User: What chemical problem does this site on the Flavobacteriales plasmid stabilization protein pose for a nanobody?

Target: MKFKVLADPRVQLDLQEAMDFLKSRRKGLELRFIADYKNCLRILGTNPFFDVRYNEIRCLPLQVFKYLIRFKVDEENKTVIVITVISTYRDPKTSWLQK

Starting nanobody: QVQLVESGGGLVQAGGSLRLSCAASGRTASYYDMGWFRQAQGKEREFVATISPGGSYTYYTNSVKGRFTISRDDATNTVYLQMNSLKPEDTAIYYCAAERSIFTLDPDNLEQYAYWGQGTQVTVSS

Modelled complex:
Amino acid sequence: MKFKVLADPRVQLDLQEAMDFLKSRRKGLELRFIADYKNCLRILGTNPFFDVRYNEIRCLPLQVFKYLIRFKVDEENKTVIVITVISTYRDPKTSWLQK
Amino acid sequence: QVQLVESGGGLVQAGGSLRLSCAASGRTASYYDMGWFRQAQGKEREFVATISPGGSYTYYTNSVKGRFTISRDDATNTVYLQMNSLKPEDTAIYYCAAERSIFTLDPDNLEQYAYWGQGTQVTVSS
Repeated sequence: MKFKVLADPRVQLDLQEAMDFLKSRRKGLELRFIADYKNCLRILGTNPFFDVRYNEIRCLPLQVFKYLIRFKVDEENKTVIVITVISTYRDPKTSWLQK
Repeated sequence: QVQLVESGGGLVQAGGSLRLSCAASGRTASYYDMGWFRQAQGKEREFVATISPGGSYTYYTNSVKGRFTISRDDATNTVYLQMNSLKPEDTAIYYCAAERSIFTLDPDNLEQYAYWGQGTQVTVSS
């Protein structure tokens, strides 16, 4: 079953911020980040039913870069909606585990 | 803004080969999925192939699998379509396209592509 993957307009800002940061660290890293992100979208398009974390939001980490895709699934319309893309350095789940 | 210019079309005998090129210009062209579409006389434009940034993912319509190969050279912002074992039904105007947004995924949908070239004619004689 194939899902269309859409994104909240805020995601454009999230991705641009990540790309600008990575480009500033080394030219070309932003291309690898885009490839990693798009690969994750393909995974979501094939099977988006990762566990719900909270408030109907599910998460998928990028494979190479330390970023997390937060998304919802509209099963009725066969659509994944990406809500935000955030750095995992401040993932609340990871932070509380470091007691 | 992305500008796309196709080349490499022409007349070829059935069973022959052609290589189409798409020169992309403009900022961030290398960030987008790129695709090839085709439009035969009297038909709607249809999806042929798509390729991700860096070339790590490719996707083809069933009728061209095993015969066509999409590739890209991000250093020159050029996308290629190698077409082998051509058939008369491959006759069409071939268009290069760049996706509207890197944030979404629906690669065989025309509405996912915002930038289009002028097209290059491919004619396959029987």

Reply: Its helices and strand mix hydrophobic side chains with charged ones, mostly lysine and arginine, so a binder must cover greasy surface without leaving buried charges unpaired. Every structure and outcome here is computed, and none is measured. Numbering is sequential along each chain, not by an antibody scheme.

User: Does L105I, in CDR3, undermine the starting design?

Reply: No, its predicted binding keeps pace. Neither the leucine nor the isoleucine version docks reliably, so there are no contacts to compare. The start remains the running best.

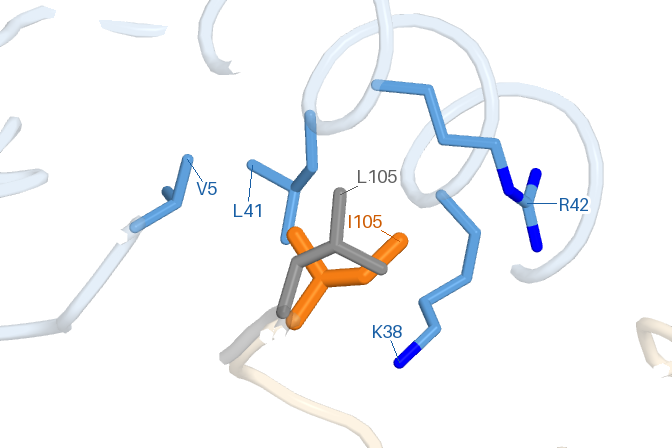
L105I near target Val5, Lys38, Leu41 and Arg42, with the old side chain gray, the new one orange and target residues blue. Only one of the repeated predictions is pictured each time, with dashes for its possible hydrogen bonds; the description keeps to bonds found in a majority of the models.

User: How would you classify Y59W, in CDR2?

Reply: Neutral for predicted affinity. The larger ring leaves the nanobody's placement uncertain, and Tyr59 stays.

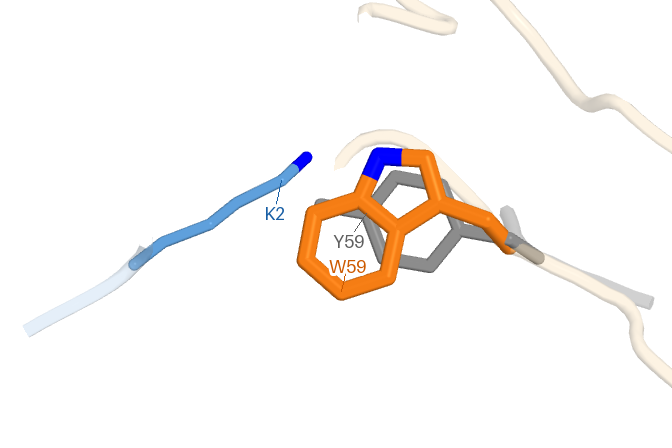
Y59W near target Lys2.

User: What's I102L, in CDR3, likely to do to binding?

Reply: Likely nothing, by the prediction. Moving the side chain's branch point yields no dependable docking, so Ile102 stays.

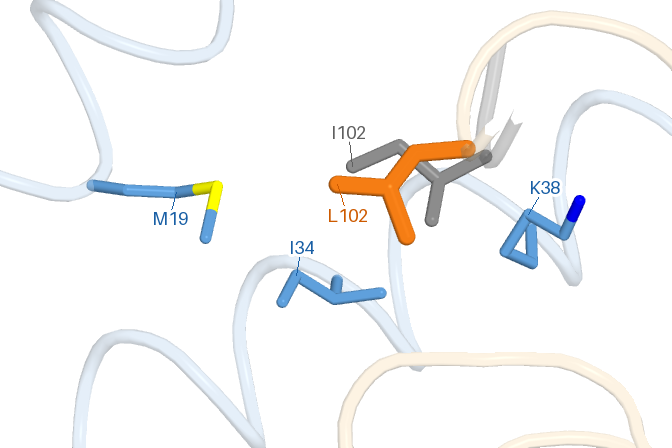
I102L near target Met19, Ile34 and Lys38.

User: What is the expected outcome of L105M?

Reply: Binding is expected to be about unchanged. The model does now settle on a placement, with methionine against target Met1, Val5, Lys38, Leu41 and Arg42 and a backbone hydrogen bond to Val5. That brings no clear advantage, and the swap is dropped.

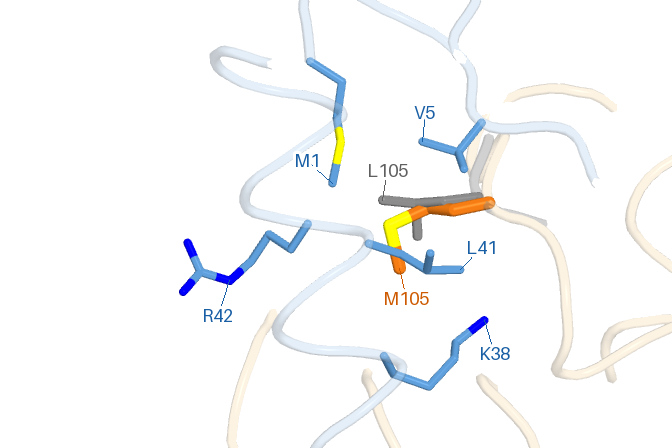
L105M near target Met1, Val5, Lys38, Leu41 and Arg42.

User: Is the G54L variant, in CDR2, predicted to be the better binder?

Reply: Yes, predicted better. The glycine version has no reliable placement, whereas leucine rests against target Leu31 and Arg32. It plausibly gives the loop a hydrophobic foothold on that helix. G54L becomes the running best.

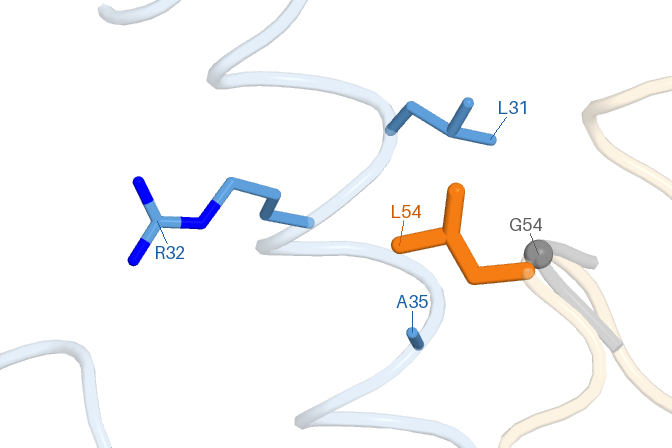
G54L near target Leu31, Arg32 and Ala35.

User: Does L105V retain, exceed or fall short of the running best's binding?

Reply: It retains it, as modelled. Like leucine, valine touches target Leu41 and Arg42 and bonds backbone to backbone with Val5. The shorter side chain loses its packing against Val5 at no evident cost. Leu105 stays.

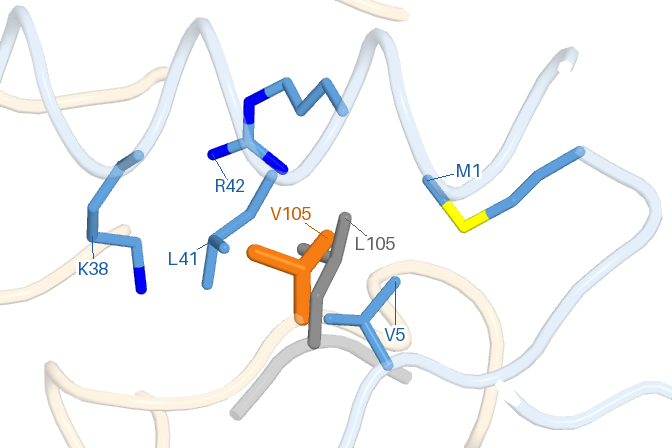
L105V near target Val5, Leu41 and Arg42.

User: Does L105W undermine what the running best does well?

Reply: No, it builds on it, with a large predicted gain. Tryptophan keeps leucine's contacts with target Val5, Leu41 and Arg42, including the backbone bond, and also reaches Lys2 and Gly45. Its broad ring probably spans strand and helix better than the smaller side chains do.

Elsewhere, binder Pro53 and Leu54 gain packing against target Ala35, and binder Ser56 hydrogen-bonds to that alanine's backbone, while binder Phe103 leaves target Ala7. L105W is carried forward with G54L.

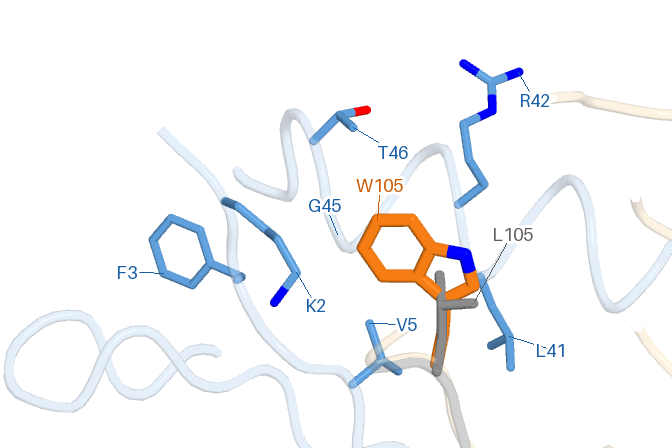
L105W near target Lys2, Val5, Leu41, Arg42 and Gly45.

User: How would you classify Y31L, in CDR1?

Reply: Affinity-reducing, in the prediction. Tyrosine lies against target Met19, Glu30, Leu31 and Ile34 and hydrogen-bonds to Glu30. Leucine keeps only Leu31 and Ile34, suggesting that this partly polar patch suits a long ring with a hydroxyl. Tyr31 stays.

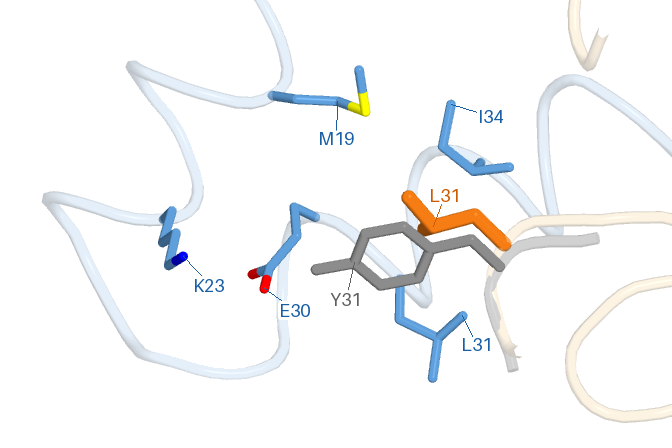
Y31L near target Met19, Glu30, Leu31 and Ile34.

User: What's Y57F, in CDR2, likely to do to binding?

Reply: Likely diminish it, according to the model. Tyrosine touches target Lys38, Asn39 and Arg42, but phenylalanine touches only Arg42. Binder Ser56 also loses its hydrogen bond and packing with target Ala35. The ring may sit differently without its hydroxyl and disturb the loop. Tyr57 stays.

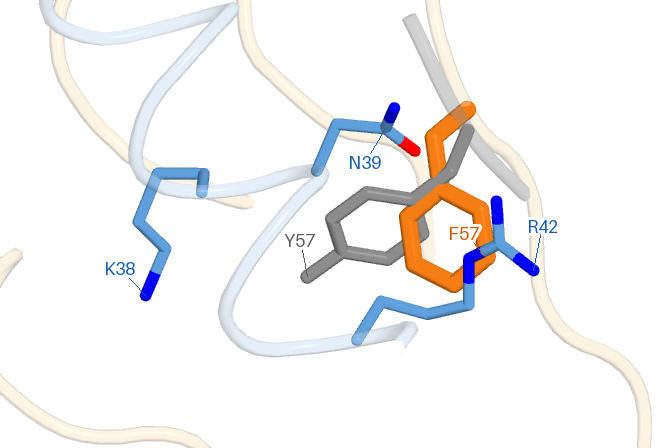
Y57F near target Lys38, Asn39 and Arg42.

User: What is the expected outcome of T104V, in CDR3?

Reply: Diminished binding is expected. Both residues touch target Leu6 and hydrogen-bond through their backbone to target Lys38, and binder Ile102 even gains a backbone bond to that lysine. Valine replaces a hydroxyl with a methyl, but the contacts don't explain the loss. Thr104 stays.

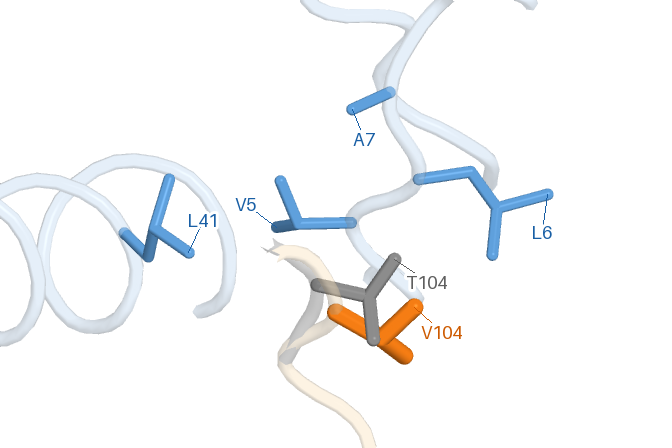
T104V near target Val5, Leu6, Ala7 and Leu41.

User: Is the T104W variant predicted to be the better binder?

Reply: No, predicted far worse. Tryptophan keeps threonine's contacts and adds target Ala7, while binder Ser56 loses its packing against target Ala35. Bulk may contribute, but the threonine-sized valine also loses, so small size and a hydroxyl may both matter. The swap is dropped.

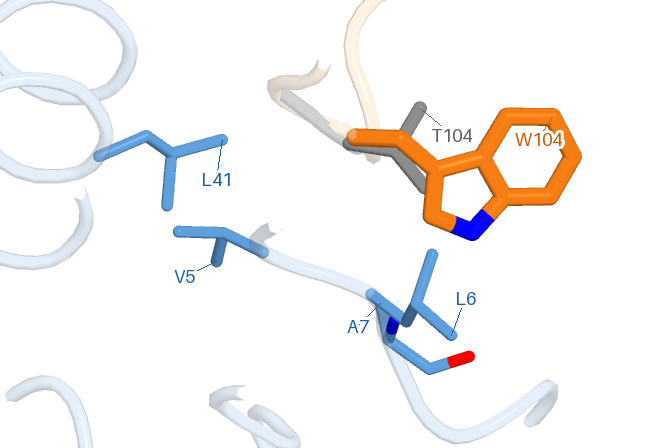
T104W near target Val5, Leu6, Ala7 and Leu41.

User: Does S52G, in CDR2, retain, exceed or fall short of the running best's binding?

Reply: It is predicted to exceed it. Neither serine nor glycine steadily touches the target. Neighboring binder Pro53 gains contact with target Lys38, while binder Tyr31 loses target Met19. The benefit is presumably indirect, with glycine giving the loop room or freedom to settle. S52G joins the running best.

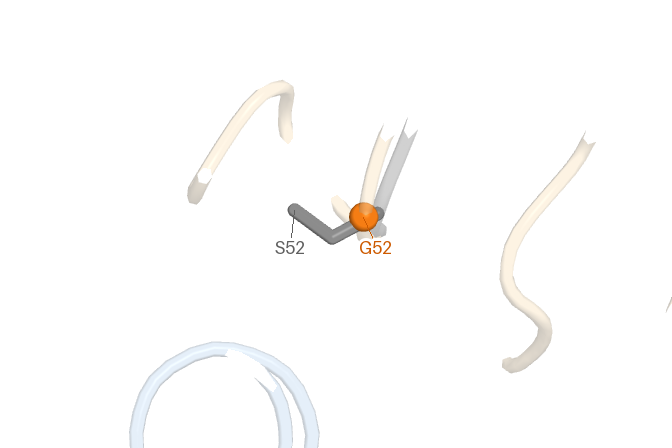
S52G, with no target residue close enough to be drawn.

User: Does S30T, in CDR1, undermine the running best?

Reply: No, modelled binding keeps pace. Both residues merely graze target Leu31. Binder Ile102 gains target Met19 and binder Pro107 gains target Lys2, while binder Tyr31 loses packing against target Glu30. Ser30 stays.

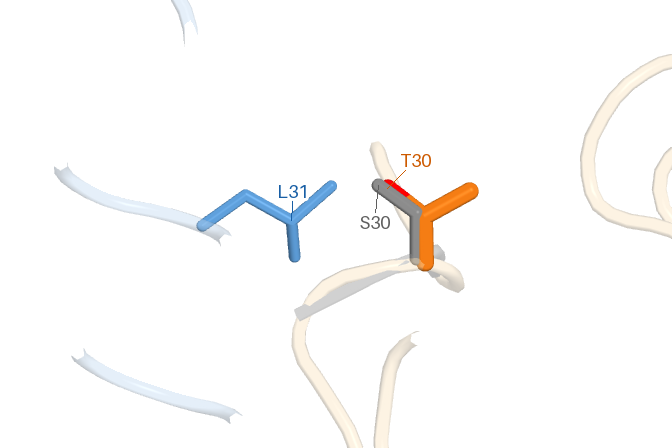
S30T near target Leu31.

User: How would you classify Y57G?

Reply: Neutral for computed affinity. Tyrosine's packing against target Lys38, Asn39 and Arg42 shrinks to glancing contact with the latter two, and binder Pro107 gains target Lys2. The ring thus seems dispensable, at least alongside Gly52, so lost packing alone is a poor explanation for the phenylalanine trial. Tyr57 stays.

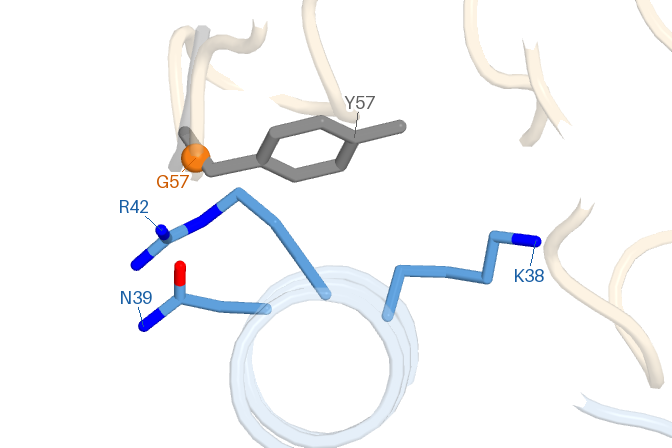
Y57G near target Lys38, Asn39 and Arg42.

User: What's Y57R likely to do to binding?

Reply: Likely diminish it greatly, by the prediction. Arginine keeps target Lys38 and Asn39 but loses Arg42. Binder Pro53 and Leu54 both leave target Ala35, and Pro53 also leaves Lys38, though binder Tyr31 regains target Met19.

A positive charge beside the target's lysine and arginine may push CDR2 away. That would fit the other trials here, since phenylalanine also costs neighboring residues their contacts and glycine does not. The swap is dropped.

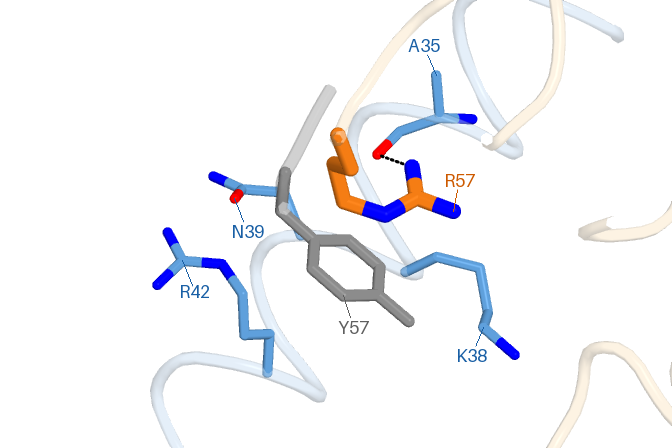
Y57R near target Ala35, Lys38, Asn39 and Arg42.

User: What is the expected outcome of S30H?

Reply: Probably unchanged binding, as computed. Histidine packs against target Leu31, which serine only brushes, and binder Ile102 gains target Met19. The added contact brings no clear benefit, so Ser30 stays.

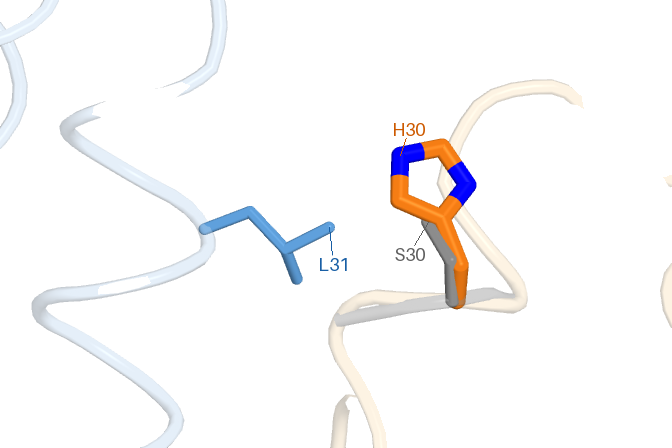
S30H near target Leu31.

User: Is the E99D variant, in CDR3, predicted to be the better binder?

Reply: No, predicted comparable. The shorter aspartate keeps glutamate's salt bridge with target Lys38, and binder Ile102 gains target Met19. Either acid apparently reaches the lysine well enough. Glu99 stays.

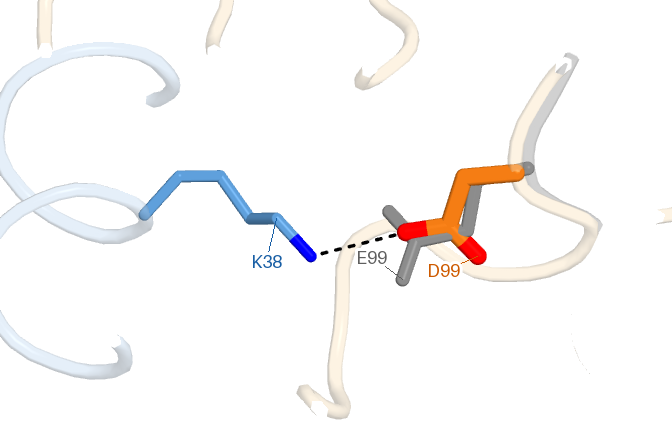
E99D near target Lys38.

User: Which design is best overall?

Reply: S52G+G54L+L105W, which is predicted to bind far better than the start and has a confidently modelled interface.

Its sequence: QVQLVESGGGLVQAGGSLRLSCAASGRTASYYDMGWFRQAQGKEREFVATIGPLGSYTYYTNSVKGRFTISRDDATNTVYLQMNSLKPEDTAIYYCAAERSIFTWDPDNLEQYAYWGQGTQVTVSS

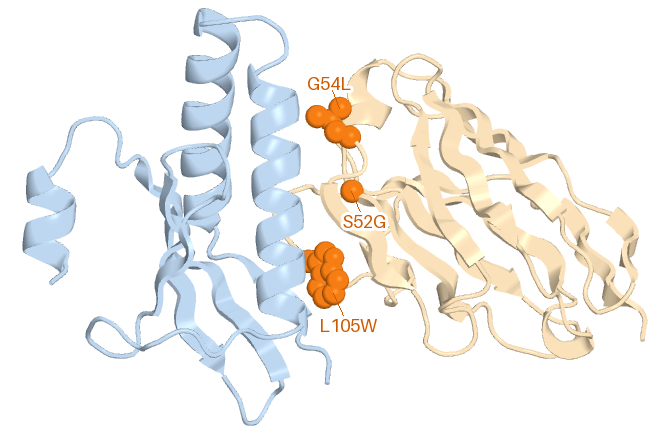
The whole final complex, with the target pale blue, the binder pale orange and the side chains that differ from the start as orange spheres.

User: What does this target want from a binder?

Reply: The predictions favor two hydrophobic anchors. Binder Trp105 lays a large ring across target Val5, Leu41, Arg42 and Gly45, and binder Leu54 covers target Leu31, Arg32 and Ala35. They also favor glycine at binder position 52, tyrosine at 31 to hydrogen-bond with target Glu30, and a small, polar threonine at 104.

Around these, binder Asp33 and Glu99 pair with target Lys38, binder Asp106 and Asp108 pair with target Lys2, and binder Phe103 rests against target Gln12 and Leu15, although no trial removes those charges or that ring.

The predictions disfavor leucine at binder position 31, valine and especially tryptophan at 104, and phenylalanine and especially arginine at 57, which faces a positively charged stretch of the target's helix.